# Antibody Fv design against a Streptomyces DksA C4-type domain-containing protein

Target sequence: MSESSPEERLRALHFLRRVQARHLEETDQWIATEEQRAAEHARRRPPPATPDWALERGERAKPKAIHTSLCWNEFFMQGITREQAIEALTRGGVPACPTCEPDKELGVLD

Starting Fv, heavy chain (HC) and light chain (LC), each numbered sequentially: VH: QVQLQQSGPRLVRPSQTLSLTCAISGDSISSSSVSWSWIRQSPSRGLEWLGRTYYRSSWKNDYAVSVKSRITVNPDTSRNQFTLQLNSVTPEDTALYYCARAELMGGDPYNFPLEYWGQGTLVTVSS VL: QSALTQPASVSGSPGQSITISCTGTSSDVEDYNLFNWYQQHPDKAPKVLLYEVVFRISGVSSRFSGSKSGNTASLTISGLQAEDQADYHCSSLTDDDLLVFGGGTKLTVL

Computed backbone of the complex, before any changes:
């Protein structure tokens, strides 16, 4: 049984080093990509504040309910003013959400 | 700001095709948040919505039932304008024609107000 | 036939309140809250005042208010002024999301 020579072992170590360096280069490329994405995200303006009152829309964009900020969902709701919420509840025929109870918070009667 | 400028002939003979153009400035016709409509107005019928075009992944059209068999609304993205074609006109098509823009919310057409209107084009259909 | 019925004319004196009605057909009865109101002065394009029954467009006076009961929408003008003399049109959607207008109402300020 012959042992590996020092030169054979050294050649194997140099090969391993080249493989590891290539993997490191690939990792560095992934890091640079993620750093660019993070920088783009950090340059975004802060999101708009959650509105105090919201109009939920159902199918065919029909008004479904009035909400407070407790129920806010930017995908199905439109921010509205306090005046708009009162008008919708009292004159617009739009019901109050039973969970967040905007009618009670606004002091309006059915 | 958004402006709509109309052009087209004022006199059309019966059985011919009425053709009007609405040029848009301050907005893109391809905006996915808006729709582009034609409306006409006559003393006997008041305001009458005719149809619209809008872009949602592809160009879509909706037409009023009363004119659906005769109407075409075409976008022209290269000139940032849209056209009305109304075939086989009769004297009852005599009216003041407007183009107008409405915002859409979400992916579905719905009744948001027509906030921007063209100047109007009076079209007379007569021999 | 128009799907939305408005009175042909209404009149009032300066300082009074007047109401213009817009009644939908049976197809507009089921929870439809998408009535809009337009003001039109002679030789001008219509100008939107209210959308979705109650919401004022930015810059529209709070003297203009809307309401709905059943299939009838109403536009109320309080503190009537000479400049309010105009034609008023309501609009809504059919069940197929097609826009329809009412016949229009001529308001005369005495």
């Amino acid at each position: 049984m012959s042992e590996s020579s020092p030169e054979e072992r050294l050649r194997a170590l140099h090969f391993l080093r080249r493989v590891q360096a290539r993997h490191l280069e690939e990792t560095d490329q992934w890091i640079a990509t993620e750093e660019q994405r993070a920088a783009e995200h950090a340059r975004r303006r802060p999101p708009p504040a959650t509105p105090d009152w919201a109009l939920e829309r159902g199918e065919r964009a029909k008004p479904k309910a009035i909400h407070t900020s407790l129920c806010w969902n930017e995908f199905f709701m439109q921010g509205i003013t306090r005046e708009q919420a009162i008008e919708a509840l009292t004159r617009g025929g739009v019901p109050a959400c039973p969970t967040c109870e905007p009618d009670k918070e606004l002091g309006v009667l059915d | 700001q958004v402006q709509l400028q109309q052009s087209g002939p004022r006199l059309v003979r019966p059985s011919q095709t009425l053709s009007l153009t609405c040029a848009i400035s301050g907005d893109s016709i391809s905006s996915s948040s808006v729709s582009w409509s034609w409306i006409r107005q006559s003393p006997s019928r008041g305001l009458e919505w005719l149809g619209r075009t809008y872009y949602r992944s592809s160009w879509k059209n909706d037409y009023a039932v009363s004119v659906k068999s005769r109407i075409t609304v075409n976008p022209d993205t290269s000139r940032n304008q849209f056209t009305l074609q109304l075939n086989s006109v009769t004297p009852e098509d005599t009216a003041l024609y407007y183009c107008a823009r409405a915002e859409l919310m979400g992916g579905d057409p719905y009744n948001f107000p027509l906030e921007y209107w063209g100047q109007g084009t009076l079209v007379t259909v007569s021999s | 036939q128009s799907a939305l019925t408005q009175p042909a004319s209404v009149s009032g004196s300066p300082g009074q309140s007047i109401t213009i009605s817009c009644t939908g057909t049976s197809s507009d009865v089921e929870d439809y809250n998408l009535f809009n109101w337009y003001q039109q002065h002679p030789d001008k394009a219509p100008k939107v005042l209210l959308y979705e029954v109650v919401f004022r467009i930015s810059g529209v006076s709070s003297r203009f208010s809307g309401s709905k009961s059943g299939n009838t929408a109403s536009l109320t003008i309080s503190g009537l002024q000479a400049e309010d003399q105009a034609d008023y049109h309501c609009s809504s959607l059919t069940d197929d999301d097609l826009l329809v207008f009412g016949g229009g109402t001529k308001l005369t300020v005495l």

All structures and effects on binding described here were computed, not measured.

## CDR-L2, CDR-L3 and CDR-H3

The first mutant, LC F55I with LC D97E, had weaker predicted binding than the start, which remained the running best. LC Phe55 had rested against target Leu55, Gln84 and Ala88, while LC Asp97 had formed a salt bridge with target Arg60. The mutant could not be placed reliably, so its contacts were unknown.

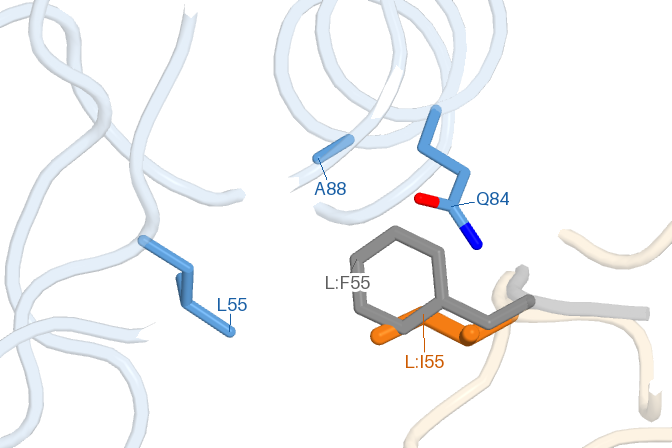
LC F55I overlaid on the earlier pose near target Leu55, Gln84 and Ala88, with the old side chain gray, the new one orange and target residues blue. Throughout, dashed lines are the polar contacts of just the one model drawn; the text follows the consensus of the predictions, so the two can differ.

With HC M105I and G106F, computed binding went up, and both mutations were carried forward. HC Ile105 only grazed target Arg57, where methionine had packed. HC Gly106 had made no steady contact, but phenylalanine lay against target Arg57, Phe75, Phe76 and Met77. An aromatic ring suits both nonpolar neighbors and the flat face of an arginine, which may explain the pair's gain.

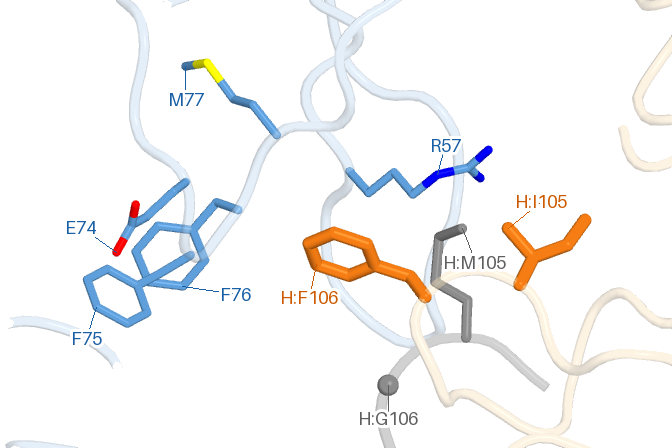
HC G106F and M105I near target Arg57 and Glu74 to Met77, with the old binder overlaid on the new pose.

LC F55I with LC D95Y was far less likely to bind, by the model, and was dropped. LC Phe55 had packed against target Leu55 and Gln84, whereas LC Asp95 had only brushed target Arg60. No dependable pose emerged, but a second setback involving F55I suggested that isoleucine replaced the flat ring poorly.

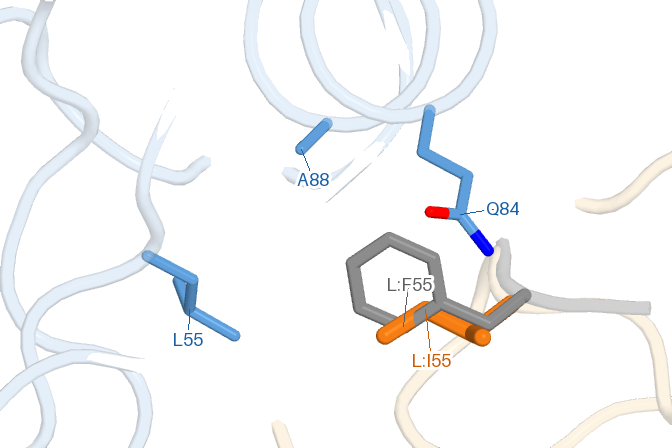
LC F55I overlaid on the earlier pose beside target Leu55, Gln84 and Ala88.

Predicted binding was weaker with HC I105T and LC L34N, so the running best stood. HC Ile105 had lightly touched target Arg57 and Ala61, and LC Leu34 had leaned on target Pro63. Both replacements were more polar and may have suited these surfaces less, though the pose was too uncertain to tell.

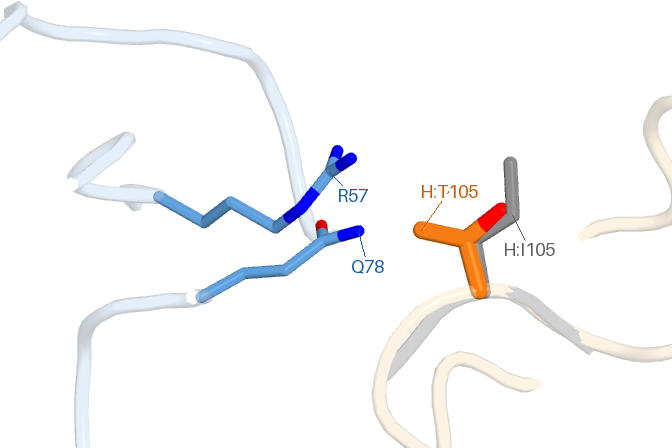
HC I105T overlaid on the earlier pose near target Arg57 and Gln78.

## LC position 54 and the target helix

HC I105Q with LC V54D sent computed binding sharply down and was discarded. HC Ile105 had been marginal to the interface, but LC Val54 had nestled against Glu87, Ala88 and Arg91 on a target helix. The mutant had no reliable pose. In the old arrangement, aspartate would have brought a negative charge close to target Glu87.

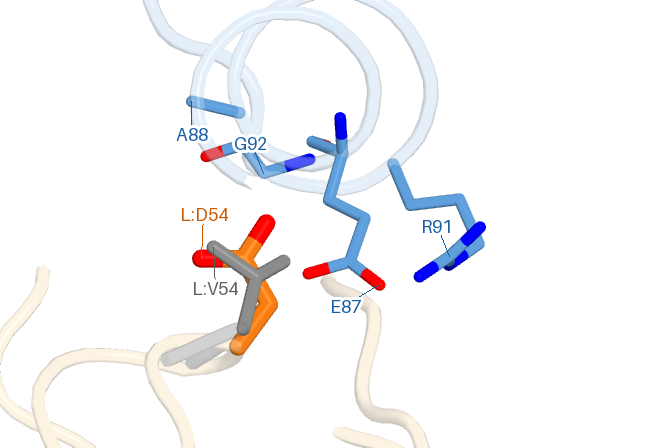
LC V54D overlaid on the earlier pose near target Glu87, Ala88, Arg91 and Gly92.

The mutant carrying HC Y110W and LC V54M had much weaker predicted binding than the running best. HC Tyr110 had lain against target Arg60, and LC Val54 against the helix. Both replacements were larger, so crowding was plausible, but the model settled on no pose that could show it.

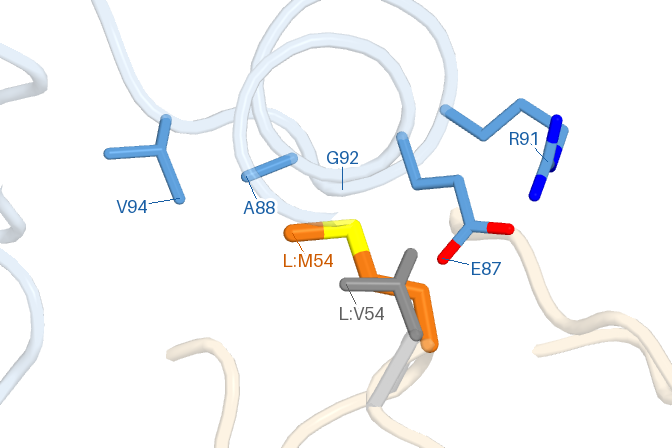
LC V54M overlaid on the earlier pose near target Glu87, Ala88, Arg91 and Val94.

LC V54H with F55L made the Fv far less likely to bind, by the model, and neither was kept. The original neighbors had together covered target Leu55, Gln84, Glu87, Ala88 and Arg91. New contacts could not be assigned, but replacing compact valine with a polar ring while removing the phenyl ring may have spoiled that fit.

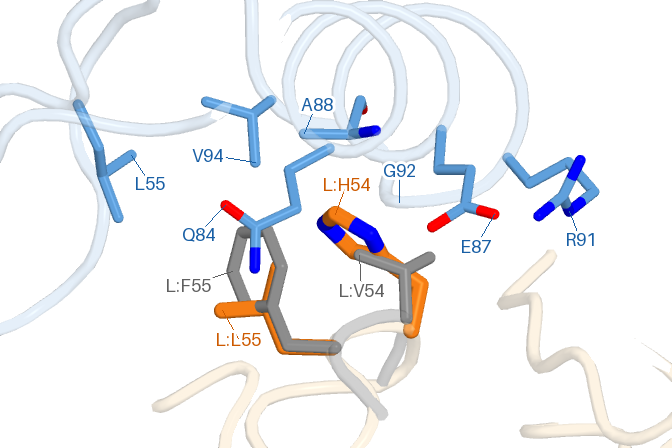
LC V54H and F55L overlaid on the earlier pose near target Leu55, Gln84, Glu87, Ala88 and Arg91.

## CDR-H3 and the neighboring LC loops

HC D108S with LC N33T gave stronger predicted binding and became the running best. HC Asp108 had packed against target Ala61, while serine only skimmed target Gln29, Arg60 and Ala61. LC Thr33 brushed target Lys62, where asparagine had made no steady contact, and LC Asp31 and Tyr32 lost their contacts with that lysine. These changes did not explain the gain.

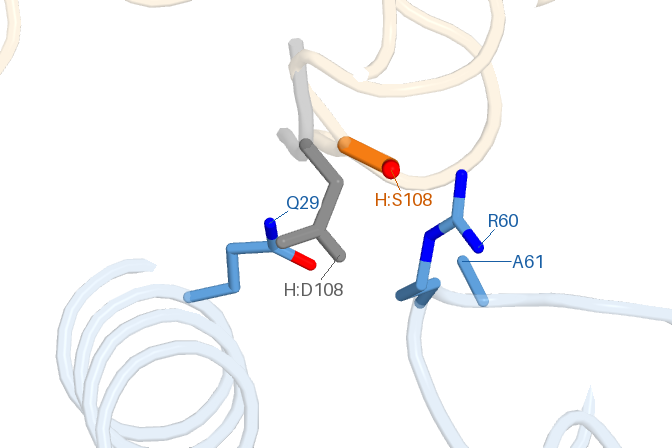
HC D108S near target Gln29, Arg60 and Ala61, with the old binder overlaid on the new pose.

Computed binding went down with HC F106E and LC D97K, and both were dropped. HC Phe106 had covered target Arg57, Phe76, Met77 and Gln78, but glutamate merely grazed target Gln36 and Glu74. LC Asp97 had formed salt bridges with target Arg22 and Arg60, whereas lysine found no steady partner. Either the lost ring or the reversed charge could have been responsible.

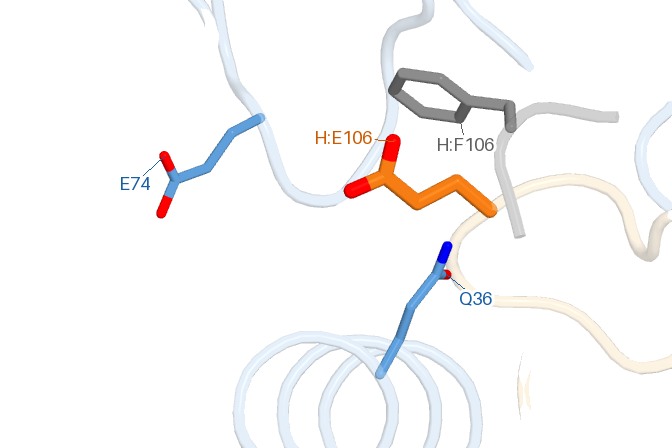
HC F106E near target Gln36 and Glu74, with the old binder overlaid on the new pose.

LC E30D with LC V54A left predicted binding much weaker than that of the running best. LC position 30 touched target Lys62 lightly with either acid. LC Ala54 still met target Glu87 but no longer reached Ala88 or Arg91, and LC Arg56 came near the like-charged target Arg91. Alanine was probably too small to fill valine's place.

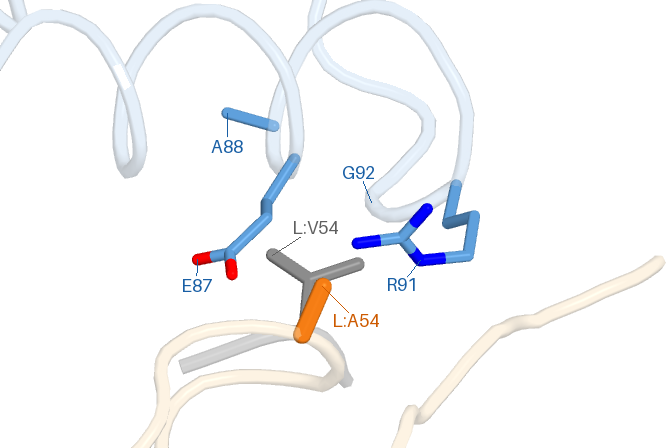
LC V54A beside target Glu87, Ala88, Arg91 and Gly92.

The mutant with HC P113Y and LC F35V was more likely to bind, by the model, and became the running best. Neither position touched the target steadily before or after, and LC Asp97 lost its salt bridge with target Arg60. The contacts offered no explanation, though an indirect effect on loop shape was possible.

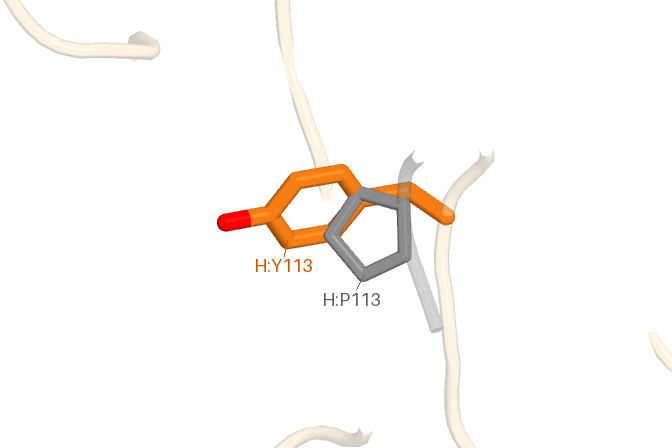
HC P113Y, with no target residue close enough to be drawn.

## Around target Arg57

With HC S108Y and LC E52Q, computed binding went down steeply, and neither was retained. LC Glu52 had formed a salt bridge with target Arg57, while glutamine made hydrogen bonds to that arginine and the target Ala61 backbone. HC Tyr108 packed against target Glu26, Gln29 and Ala61, where serine had made only slight contact. The added contacts apparently did not offset the lost charge pairing or the shifts nearby, including the loss of HC Asn111's hydrogen bond to target Ala61.

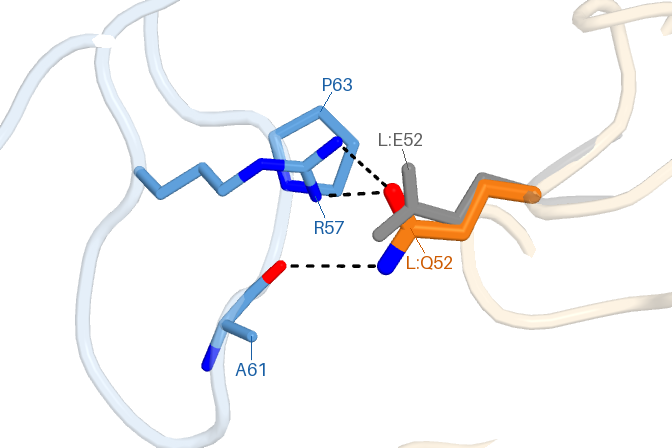
LC E52Q near target Arg57, Ala61 and Pro63, with the old binder overlaid on the new pose.

HC F106Y with LC E52D had weaker predicted binding and was set aside. LC Asp52 preserved the salt bridge with target Arg57 and the packing against Pro63. HC Tyr106 gained a hydrogen bond to the target Met77 backbone but lost packing against Ala61 and Gln78. LC Asp31 also lost a salt bridge with target Lys62, so the cost may have been shared.

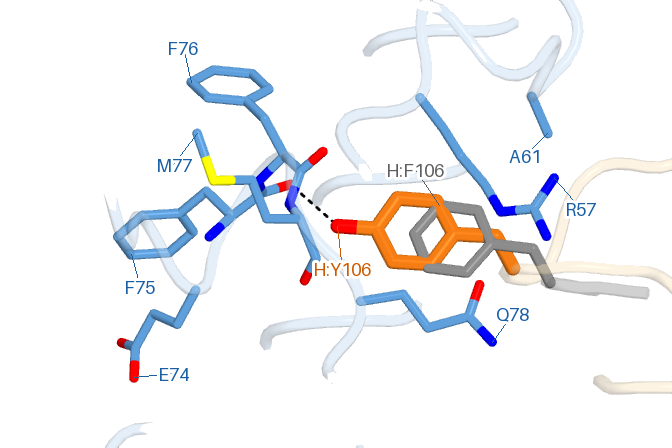
HC F106Y near target Arg57, Ala61 and Glu74 to Gln78.

Combining HC I105Q and F106V gave a mutant less likely to bind, by the model, than the running best. HC Gln105 grazed target Arg57 and Ala61, as isoleucine had. HC Val106 kept target Arg57 and Gln78 but lost Ala61, Phe76 and Met77, suggesting that a small nonpolar side chain could not span this patch.

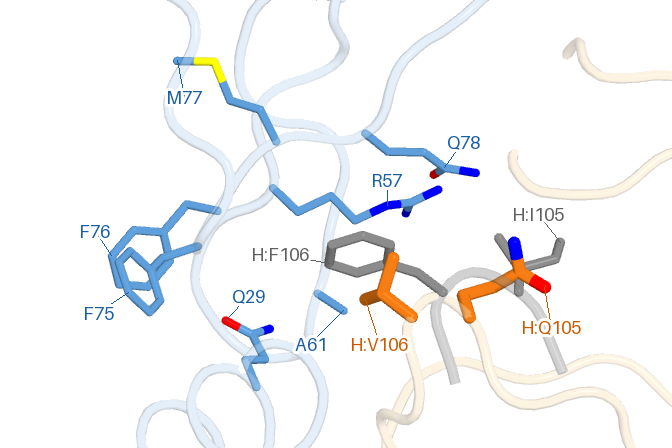
HC F106V and I105Q near target Gln29, Arg57, Ala61 and Phe75 to Gln78.

Computed binding went down for HC F106Y with Y110R, leaving the running best unchanged. HC Tyr106 hydrogen-bonded to target Arg37 and the Phe75 and Met77 backbones, but gave up packing against Phe76, Met77 and Gln78. HC Arg110 reached target Glu25 and, like tyrosine, lay against target Arg60, now setting like charges side by side. Lost packing and repulsion may both have contributed.

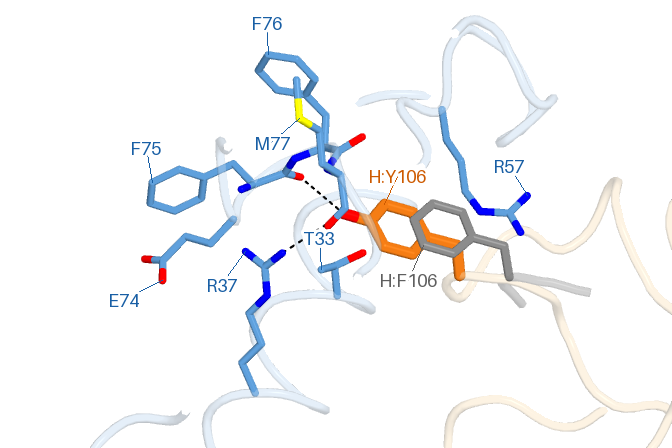
HC F106Y near target Arg37, Arg57 and Glu74 to Met77.

## The whole interface

The overall best design carried HC M105I, G106F, D108S and P113Y, with LC N33T and F35V. Its predicted binding was much stronger than the start's, and its interface was modelled with confidence.

Final sequence: VH: QVQLQQSGPRLVRPSQTLSLTCAISGDSISSSSVSWSWIRQSPSRGLEWLGRTYYRSSWKNDYAVSVKSRITVNPDTSRNQFTLQLNSVTPEDTALYYCARAELIFGSPYNFYLEYWGQGTLVTVSS VL: QSALTQPASVSGSPGQSITISCTGTSSDVEDYTLVNWYQQHPDKAPKVLLYEVVFRISGVSSRFSGSKSGNTASLTISGLQAEDQADYHCSSLTDDDLLVFGGGTKLTVL

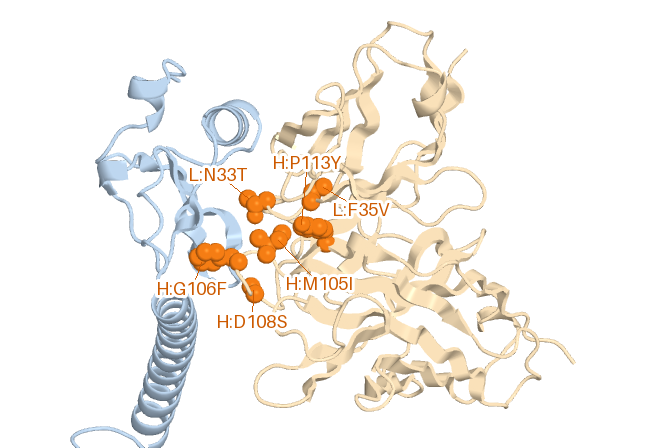
The final complex, with the target pale blue, the binder pale orange and side chains that differ from the start as orange spheres.

Mutations always came in pairs, so preferences at single positions were inferred. The predictions favored phenylalanine at HC 106, spread across target Arg57, Ala61 and Phe76 to Gln78, and glutamate at LC 52 to pair with target Arg57. Against the target helix they favored compact, branched LC Val54 beside aromatic LC Phe55.

In support, LC Asp31 and Arg56 formed salt bridges with target Lys62 and Glu83, respectively, and HC Tyr110 rested on target Arg60. HC Asn111 hydrogen-bonded to the target backbone at Ala61, as did the LC Lys68 backbone at target Arg91.

The predictions argued against smaller, larger or charged residues at LC 54, loss of the ring at LC 55, a neutral or shorter side chain at LC 52, and positive charge near target Arg60. At HC 106 they favored broad nonpolar packing over glutamate, valine or the extra hydrogen bonds of tyrosine.